# Changing a nanobody against a YD repeat-containing protein

The target is a YD repeat-containing protein from *Antricoccus suffuscus*.

Target sequence: MRTADTDATYYRTAATMAYPCGRLLRVTDDGTLAVYDQQQWRALGRAADVPDGAHAITAREASERVGQNA

Starting nanobody, numbered sequentially along the chain: QVQLVETGGGLVQAGGSLRLSCVASGGTSSINIMGWFRQAPGKERDFVAGILIRSGSAYYQDSVKGRFTISRDNAKNTVYLQMNSLKPEDTAVYYCKAVALSSSDSGGTYSVWGRGTLVTVSS

Predicted structure:
């Protein structure tokens, strides 16, 4: 598979009681905002809908979270 | 702190064209995403077009695809919305939005909105 996600921007949402390490978000070049949930990327909306309080993370950190936190 | 100012709204006949500008100032290097939204009377604010600052990639709501074009002038910290083939249904207040990164380690992303510019399309 091509590394299409190298052009995407990744974020971690703010911690909550349900998600104490936040949730992993991805923005792809088509402008889709998605969340990683139950081993799959689920579309949430458009890139402009990135929630307040999220922190940009590297593609390496995002890959590590996918490996740990399916 | 990022600030956004929209200009270019006005009255135009159906089938006409209009170009909106959104000028960003203050901390503009922290902006990751910019976009245009619109709000017609009695409706929720609705997405129109966006641009990913890092890649330059543009994306659009289906109803404006092929008619509207978003672009950025890197030197002027300005995002444009070229609106062609305007319809009465495009009548709305148009808002520019930026998603920026706080310089604070605890702040994260935040959204900034412009004040809006009115576009009226008469039939």
């Amino acid at each position: 598979m091509r590394t299409a996600d190298t052009d995407a921007t990744y974020y971690r949402t703010a911690a909550t009681m349900a998600y104490p390490c936040g949730r992993l978000l991805r923005v792809t070049d088509d402008g889709t905002l998605a969340v990683y949930d139950q081993q799959q990327w689920r579309a949430l909306g458009r890139a402009a809908d990135v929630p307040d309080g999220a922190h940009a993370i590297t593609a390496r950190e995002a890959s590590e979270r996918v490996g740990q936190n399916a | 702190q990022v600030q956004l100012v929209e200009t270019g709204g006005g009255l135009v006949q159906a089938g006409g064209s209009l170009r909106l500008s959104c000028v960003a100032s203050g901390g503009t290097s922290s902006i990751n995403i910019m976009g245009w939204f619109r709000q017609a009377p009695g409706k929720e604010r609705d997405f129109v077009a966006g641009i990913l600052i890092r890649s330059g990639s543009a994306y659009y709501q289906d109803s404006v695809k092929g008619r509207f074009t978003i672009s950025r002038d890197n030197a002027k910290n300005t995002v444009y919305l070229q609106m062609n083939s305007l319809k009465p249904e495009d009548t709305a207040v148009y808002y520019c939005k930026a998603v920026a990164l706080s310089s604070s380690d605890s702040g994260g992303t935040y959204s900034v909105w412009g004040r809006g510019t009115l576009v009226t399309v008469s039939s």

Every structure and binding effect here is computed rather than measured.

## Step 1: Arg54Gln and Gly107Ser

Q: Binder Arg54 in CDR2 grazes target Ala8, and Gly107 in CDR3 grazes target Gly53 and His55. Is the Arg54Gln, Gly107Ser variant predicted to bind more strongly or more weakly than the starting design, our first incumbent?

A: More weakly, so both changes are dropped. Gln54 brushes target Thr9, while Ser107 keeps the same faint contacts as glycine. These marginal contacts do not explain the loss.

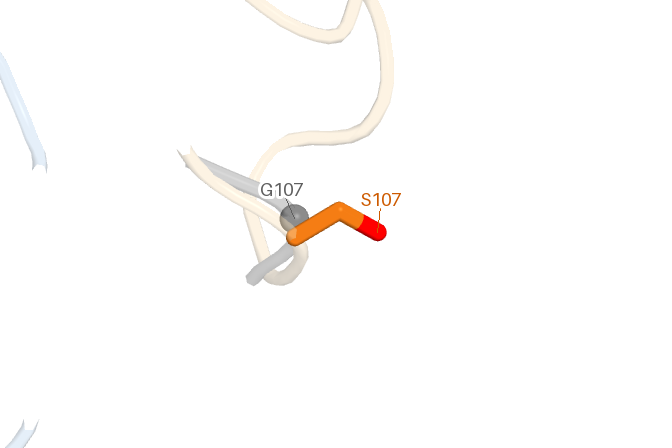
Gly107Ser, with the old side chain gray and the new one orange; target residues, blue in close-ups, are too distant to appear here. These views use one predicted model apiece and draw its polar contacts as dashes; only those that persist from model to model count as bonds in the text.

## Step 2: Leu101Phe

Q: Binder Leu101 in CDR3 rests against target Ala56. Would someone ordering Leu101Phe expect better or worse binding than the incumbent's?

A: Far worse; predicted binding drops sharply, and leucine stays. The variant cannot be placed reliably on the target. A rigid aromatic ring may be too bulky for a space that accommodates leucine.

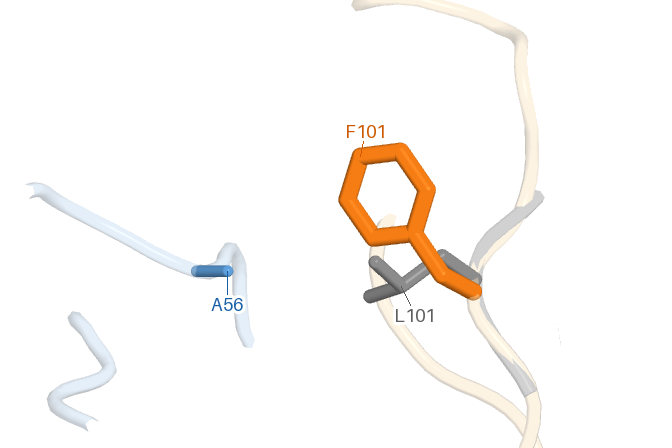
Leu101Phe with target Ala56.

## Step 3: Tyr59Arg and Thr109Trp

Q: Binder Tyr59 in CDR2 lies against target Asp30, Gly31, Arg46 and Ala47 and hydrogen-bonds to the target's Ala48 backbone. Binder Thr109 in CDR3 contacts target Tyr11, Val50 and Ala54. Its hydroxyl hydrogen-bonds to the target backbone at Pro51, Gly53 and Ala54, and its own backbone pairs with the last two. Do Tyr59Arg and Thr109Trp affect predicted binding at all?

A: Yes, they weaken it greatly, and neither is kept. No dependable pose emerges. Arginine replaces a flat packing surface with a flexible charged chain, and tryptophan probably crowds the paired backbones. Either could be responsible.

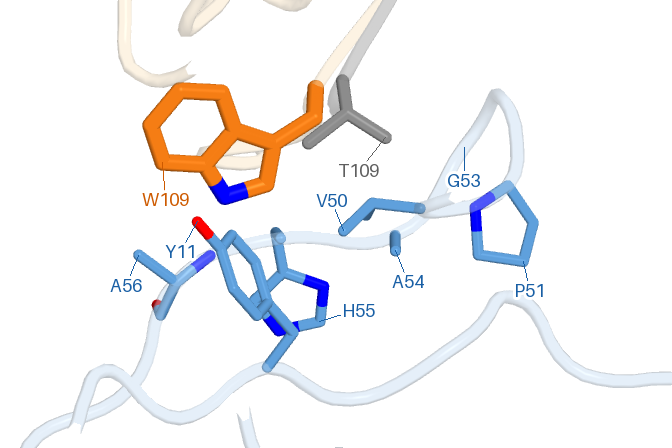
Thr109Trp with target residues including Tyr11, Val50, Pro51, Gly53 and Ala54.

## Step 4: Asn32Ile

Q: Binder Asn32 in CDR1 hydrogen-bonds to target Tyr11. Which better describes Asn32Ile: a stronger predicted binder than the incumbent, or a weaker one?

A: A stronger one, and it becomes the incumbent. Ile32 packs against target Tyr11 in place of the hydrogen bond. Tyrosine offers a nonpolar ring as well as a hydroxyl, and covering that ring may be worth more than a bond that competes with water.

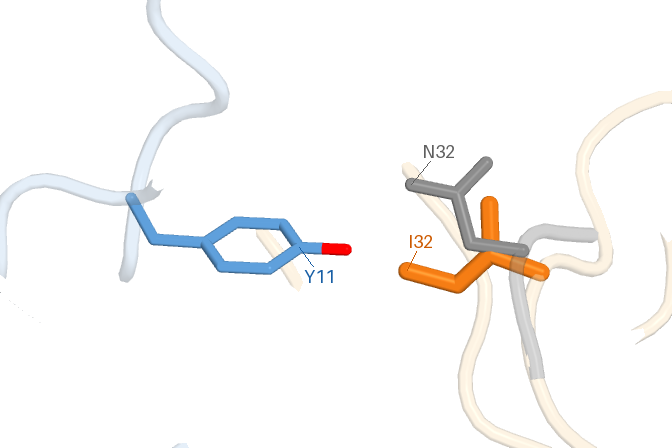
Asn32Ile with target Tyr11.

## Step 5: Ile33Lys and Leu101Ile

Q: Binder Ile33 in CDR1 sits against target Ala47 and Ala48, and Leu101 against target Ala56. If we order Ile33Lys with Leu101Ile, should we expect better or worse binding?

A: Much worse by prediction, so the incumbent stands. The binding geometry becomes uncertain. Lysine plausibly pays for bringing a charge against two methyl groups, although isoleucine's earlier branch point might also fit poorly at binder position 101.

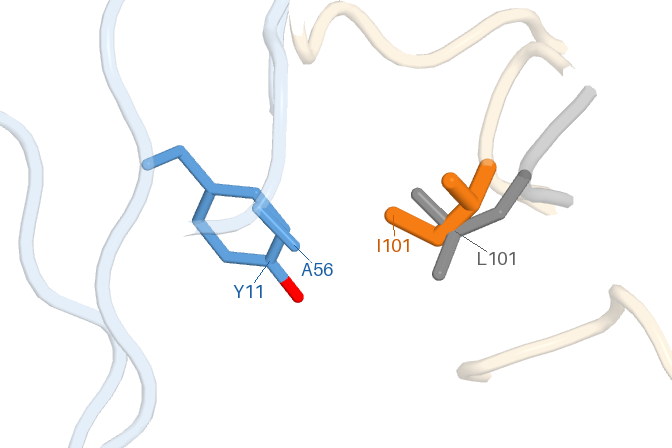
Leu101Ile, laid onto the earlier design's pose, with target Tyr11 and Ala56.

## Step 6: Ser29Ile and Gly108Lys

Q: Binder Ser29 in CDR1 has no consistent target contact, and Gly108 in CDR3 only skims target Gly53, Ala54 and His55. Do Ser29Ile and Gly108Lys do anything to modelled binding?

A: Yes, they strengthen it, and both join the incumbent. Ile29 meets target Arg2, Lys108 lies along target Gly53 and His55, and binder Gly107 gains a backbone-to-backbone hydrogen bond with target Ala56. Replacing a flexible glycine may steady CDR3 beside this target strand, but the credit cannot be divided between the changes.

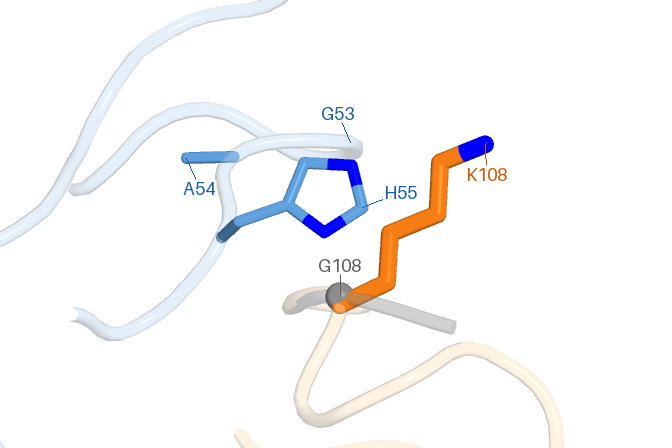
Gly108Lys, with the old binder laid onto the new pose, beside target Gly53, Ala54 and His55.

## Step 7: Tyr59Asp and Thr109Ser

Q: Binder Tyr59 spans target Asp30, Gly31 and Arg46 through Ala48, while Thr109 nestles among target Tyr11, Val50 and Ala54. Do Tyr59Asp and Thr109Ser make a stronger or a weaker predicted binder?

A: A far weaker one, with no trustworthy pose, and both are discarded. Aspartate lacks the ring and may be repelled by target Asp30. Serine retains threonine's hydroxyl but loses a methyl group that probably contributes packing.

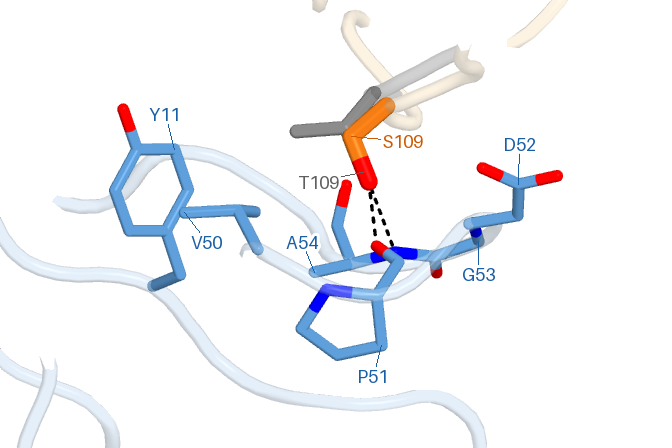
Thr109Ser with target Tyr11 and Val50 through Ala54.

## Step 8: Ile33Arg

Q: Binder Ile33 covers target Ala47 and Ala48. Suppose we order Ile33Arg alone: is it expected to bind better or worse than the incumbent?

A: Far worse, so isoleucine remains. No reliable pose is available to inspect, but this change isolates the position. A long, charged side chain seems ill suited to this small nonpolar patch, as suspected for lysine.

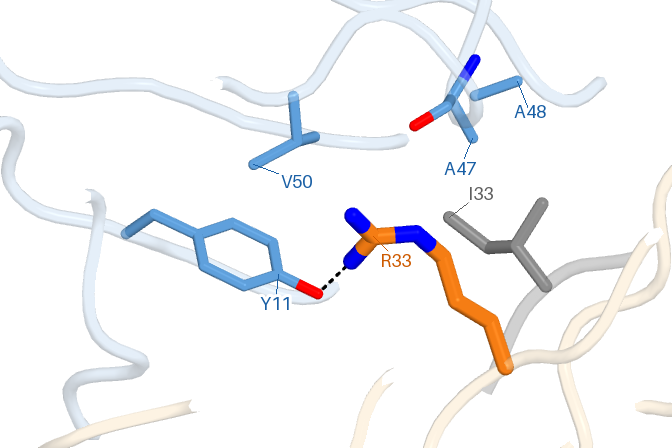
Ile33Arg with target Tyr11, Ala47, Ala48 and Val50.

## Step 9: Ile33Glu

Q: Ile33Glu puts the opposite charge where the binder's isoleucine meets target Ala47 and Ala48. Does it alter predicted binding?

A: Yes, it weakens it severely and is rejected. Again the complex cannot be modelled with confidence. Since both signs fare badly, the likely cost is losing nonpolar packing while stripping water from a charged group.

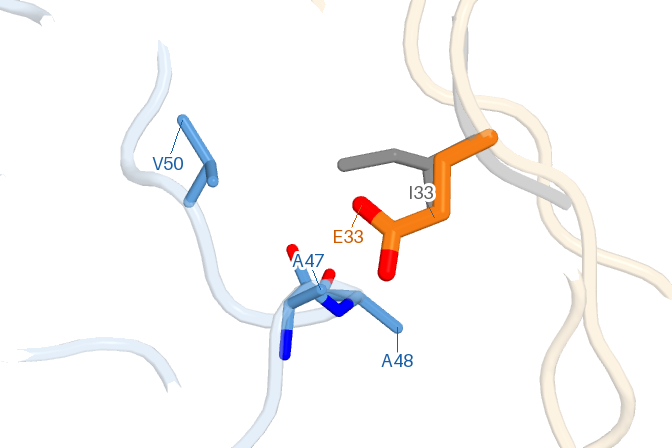
Ile33Glu, laid onto the earlier design's pose, with target Ala47, Ala48 and Val50.

## Step 10: Ile29Asp and Ser106Gln

Q: Binder Ile29 leans on target Arg2, and Ser106 in CDR3 grazes target His55. Is the Ile29Asp, Ser106Gln variant a stronger predicted binder or a weaker one?

A: Neither; it is about equivalent, and the incumbent stays. Asp29 lightly brushes target Met1 through Ala4, and Gln106 still only grazes target His55. Binder position 29 appears tolerant, hinting that Gly108Lys matters more in step 6, though no single change tests this.

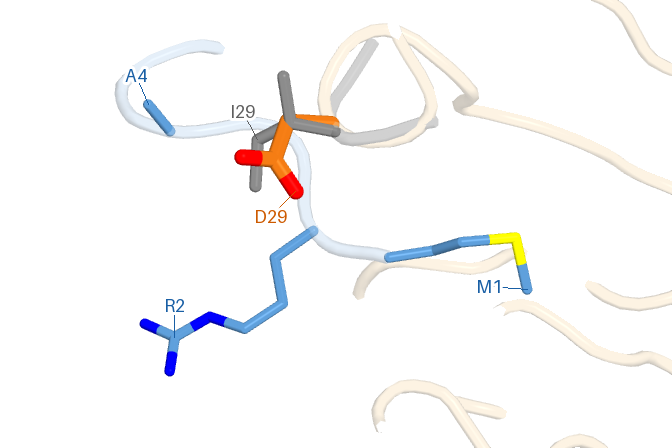
Ile29Asp with target Met1, Arg2 and Ala4.

## Step 11: Arg54Lys

Q: In the incumbent, binder Arg54 forms a salt bridge with target Asp7 and hydrogen-bonds to its backbone. Should someone ordering Arg54Lys expect better or worse binding?

A: Neither; the prediction is about the same, and arginine stays. Lys54 loses both interactions and just reaches target Thr3. The salt bridge therefore seems to contribute little, as is common for charge pairs exposed to water.

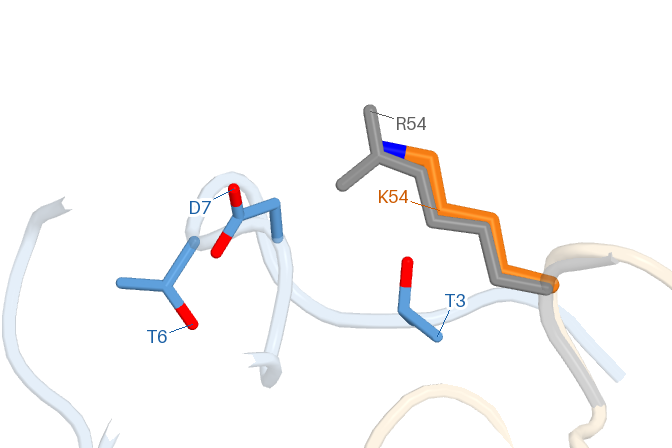
Arg54Lys with target Thr3, Thr6 and Asp7.

## Step 12: Leu101Tyr and Thr109Tyr

Q: Binder Leu101 now contacts target Thr6 and Ala56. Binder Thr109 retains its hydrogen bonds and its packing with target Tyr11, Val50 and Ala54. Do Leu101Tyr and Thr109Tyr make any difference to computed binding?

A: Yes, they weaken it greatly, and neither carries forward. No convincing pose is found. Together with steps 2 and 3, this suggests limited room for aromatic rings beneath CDR3, although only position 101 has been tested alone.

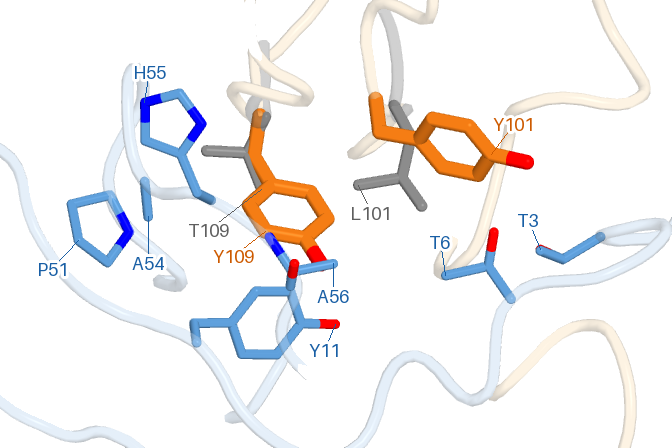
Leu101Tyr and Thr109Tyr, laid onto the earlier design's pose, with target residues including Thr6, Tyr11, Ala54 and Ala56.

## Step 13: Ile31Trp and Leu52Asn

Q: Binder Ile31 in CDR1 touches target Met1, and Leu52 in CDR2 lies against target Val27 and Asp29. Do Ile31Trp and Leu52Asn give a stronger or a weaker predicted binder?

A: A much weaker one, so the incumbent holds. The pose shifts, and neither new residue maintains a target contact. Binder Ile29 loses target Arg2, while binder Met34 and Ile53 lose target Met1. Polar asparagine probably suits target Val27 poorly, and tryptophan's bulk may help displace the binder.

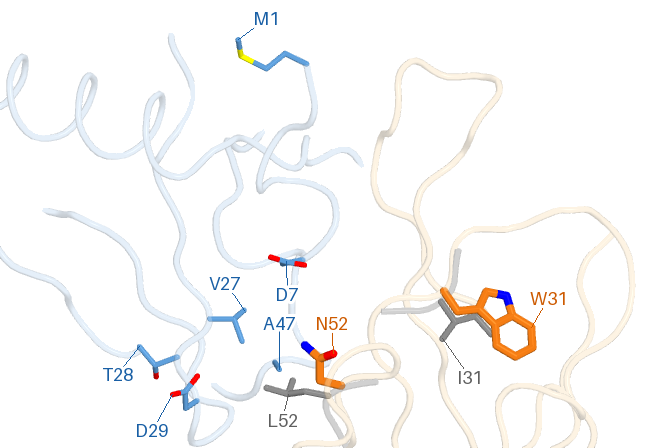
Ile31Trp and Leu52Asn with target residues including Met1, Val27 and Asp29.

## Step 14: Ser30Pro and Tyr59Phe

Q: Binder Ser30 in CDR1 makes no lasting contact. Binder Tyr59 packs against target Asp30, Gly31, Arg46 and Ala47, with its hydroxyl bonded to the target's Ala48 backbone. If we order Ser30Pro with Tyr59Phe, is binding expected to improve or drop?

A: It is predicted to drop steeply, and both are set aside. Phe59 loses the hydrogen bond and the contact with target Arg46. Binder Pro30 and Val99 gain contacts with target Ala4 and Ala48, respectively, but binder Ile29, Arg54 and Gly107 lose their links to target Arg2, Asp7 and Ala56. The hydroxyl may be an important anchor, or proline may distort CDR1.

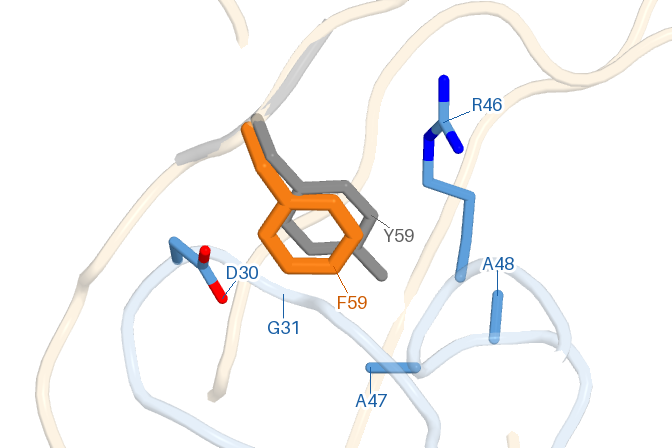
Tyr59Phe with target Asp30, Gly31, Arg46, Ala47 and Ala48.

## Step 15: Ile32Met and Ile53Tyr

Q: Binder Ile32 rests on target Ala8 and Tyr11, and Ile53 in CDR2 on target Met1. Do Ile32Met and Ile53Tyr affect predicted binding?

A: Yes, they weaken it, so both isoleucines stay. Met32 only skims target Thr9 and Tyr11, and Tyr53 finds no stable partner. Binder Ile29, Ile31 and Met34 release the target's first two residues, although Val99 gains target Ala48 and Val50. Compact, branched side chains may fit these sites more snugly.

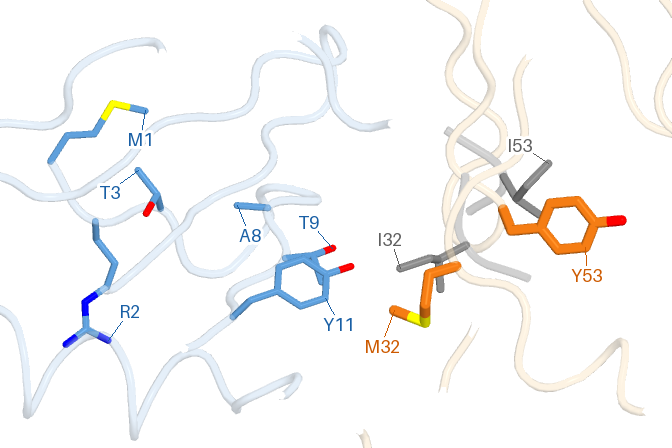
Ile32Met and Ile53Tyr with target residues including Met1, Ala8, Thr9 and Tyr11.

## Step 16: Asp105Leu

Q: Binder Asp105 in CDR3 has only a glancing contact with target His55. Is Asp105Leu a stronger predicted binder than the incumbent, or a weaker one?

A: Neither; it is roughly equivalent and is not adopted. Leu105 has no persistent target contact. A hydrophobic side chain presumably adds little when it has no surface to cover.

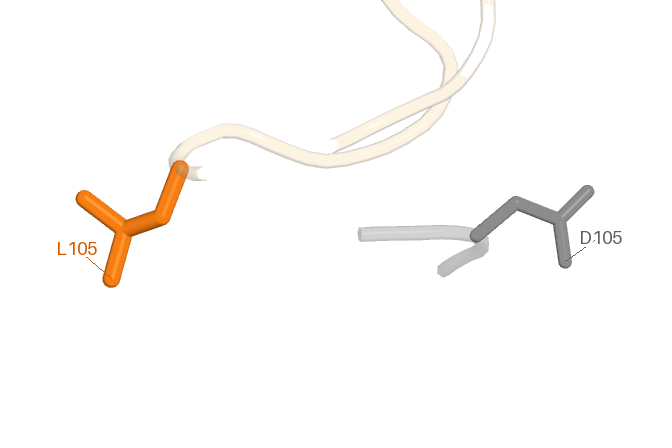
Asp105Leu, with the old binder laid onto the new pose and no target residue near enough to draw.

## Step 17: Gly107Leu and Thr109Val

Q: Binder Gly107 pairs its backbone with target Ala56. Binder Thr109 packs among target Tyr11, Val50 and Ala54 and hydrogen-bonds through both hydroxyl and backbone. Would someone ordering Gly107Leu with Thr109Val expect better or worse binding?

A: Better; predicted binding improves, and this variant becomes the incumbent. Leu107 keeps the backbone bond and adds packing against target Ala56. Val109 gives up the hydroxyl's bonds but preserves the packing and backbone pairing, and also contacts target Asp52. Binder Val99 gains target Ala48, while Arg54 loses its salt bridge to target Asp7 and Asn77 its hydrogen bond to target Met1.

Valine closely matches threonine's shape, so shape appears more important here than the hydroxyl. Either change could supply the gain.

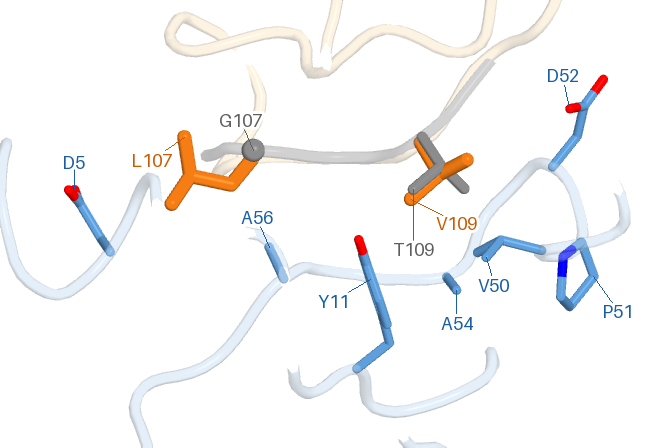
Gly107Leu and Thr109Val with target residues including Tyr11, Val50, Asp52, Ala54 and Ala56.

## What this target wants

The best design overall carries Ser29Ile, Asn32Ile, Gly107Leu, Gly108Lys and Thr109Val. It is predicted to bind far better than the start, with a confidently modelled interface.

Final sequence: QVQLVETGGGLVQAGGSLRLSCVASGGTISIIIMGWFRQAPGKERDFVAGILIRSGSAYYQDSVKGRFTISRDNAKNTVYLQMNSLKPEDTAVYYCKAVALSSSDSLKVYSVWGRGTLVTVSS

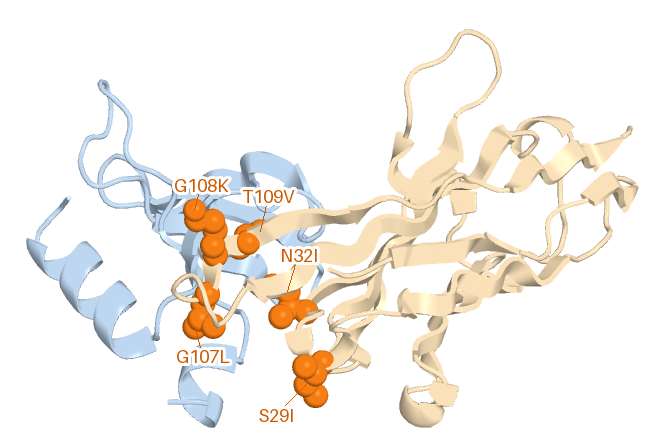
The whole final complex, with the target pale blue, the binder pale orange and side chains that differ from the start as orange spheres.

In the binder's CDR1 and CDR2, the predictions favor branched nonpolar side chains: Ile32 against target Ala8 and Tyr11, Ile33 against target Ala47 and Ala48, and probably Leu52 against target Val27. They also favor keeping Tyr59, whose ring and hydroxyl both engage the target, though it is only ever changed alongside another residue. Binder Phe37, Phe47, Lys97 and Val99 add untested contacts around target Arg46 and Ala48.

In CDR3, the predictions favor backbone pairing with the target strand from Gly53 to Ala56. On the binder this is supported by leucine at 101, a small branched residue at 109, and packing from Leu107 and Lys108, with Ser111 hydrogen-bonding to target Asp52.

They disfavor charge at binder position 33, aromatic bulk at 101 and probably 109, and possibly a polar residue at 52. The changes tried at peripheral positions 29, 105 and 106, like lysine at 54, show no clear effect of their own on predicted binding.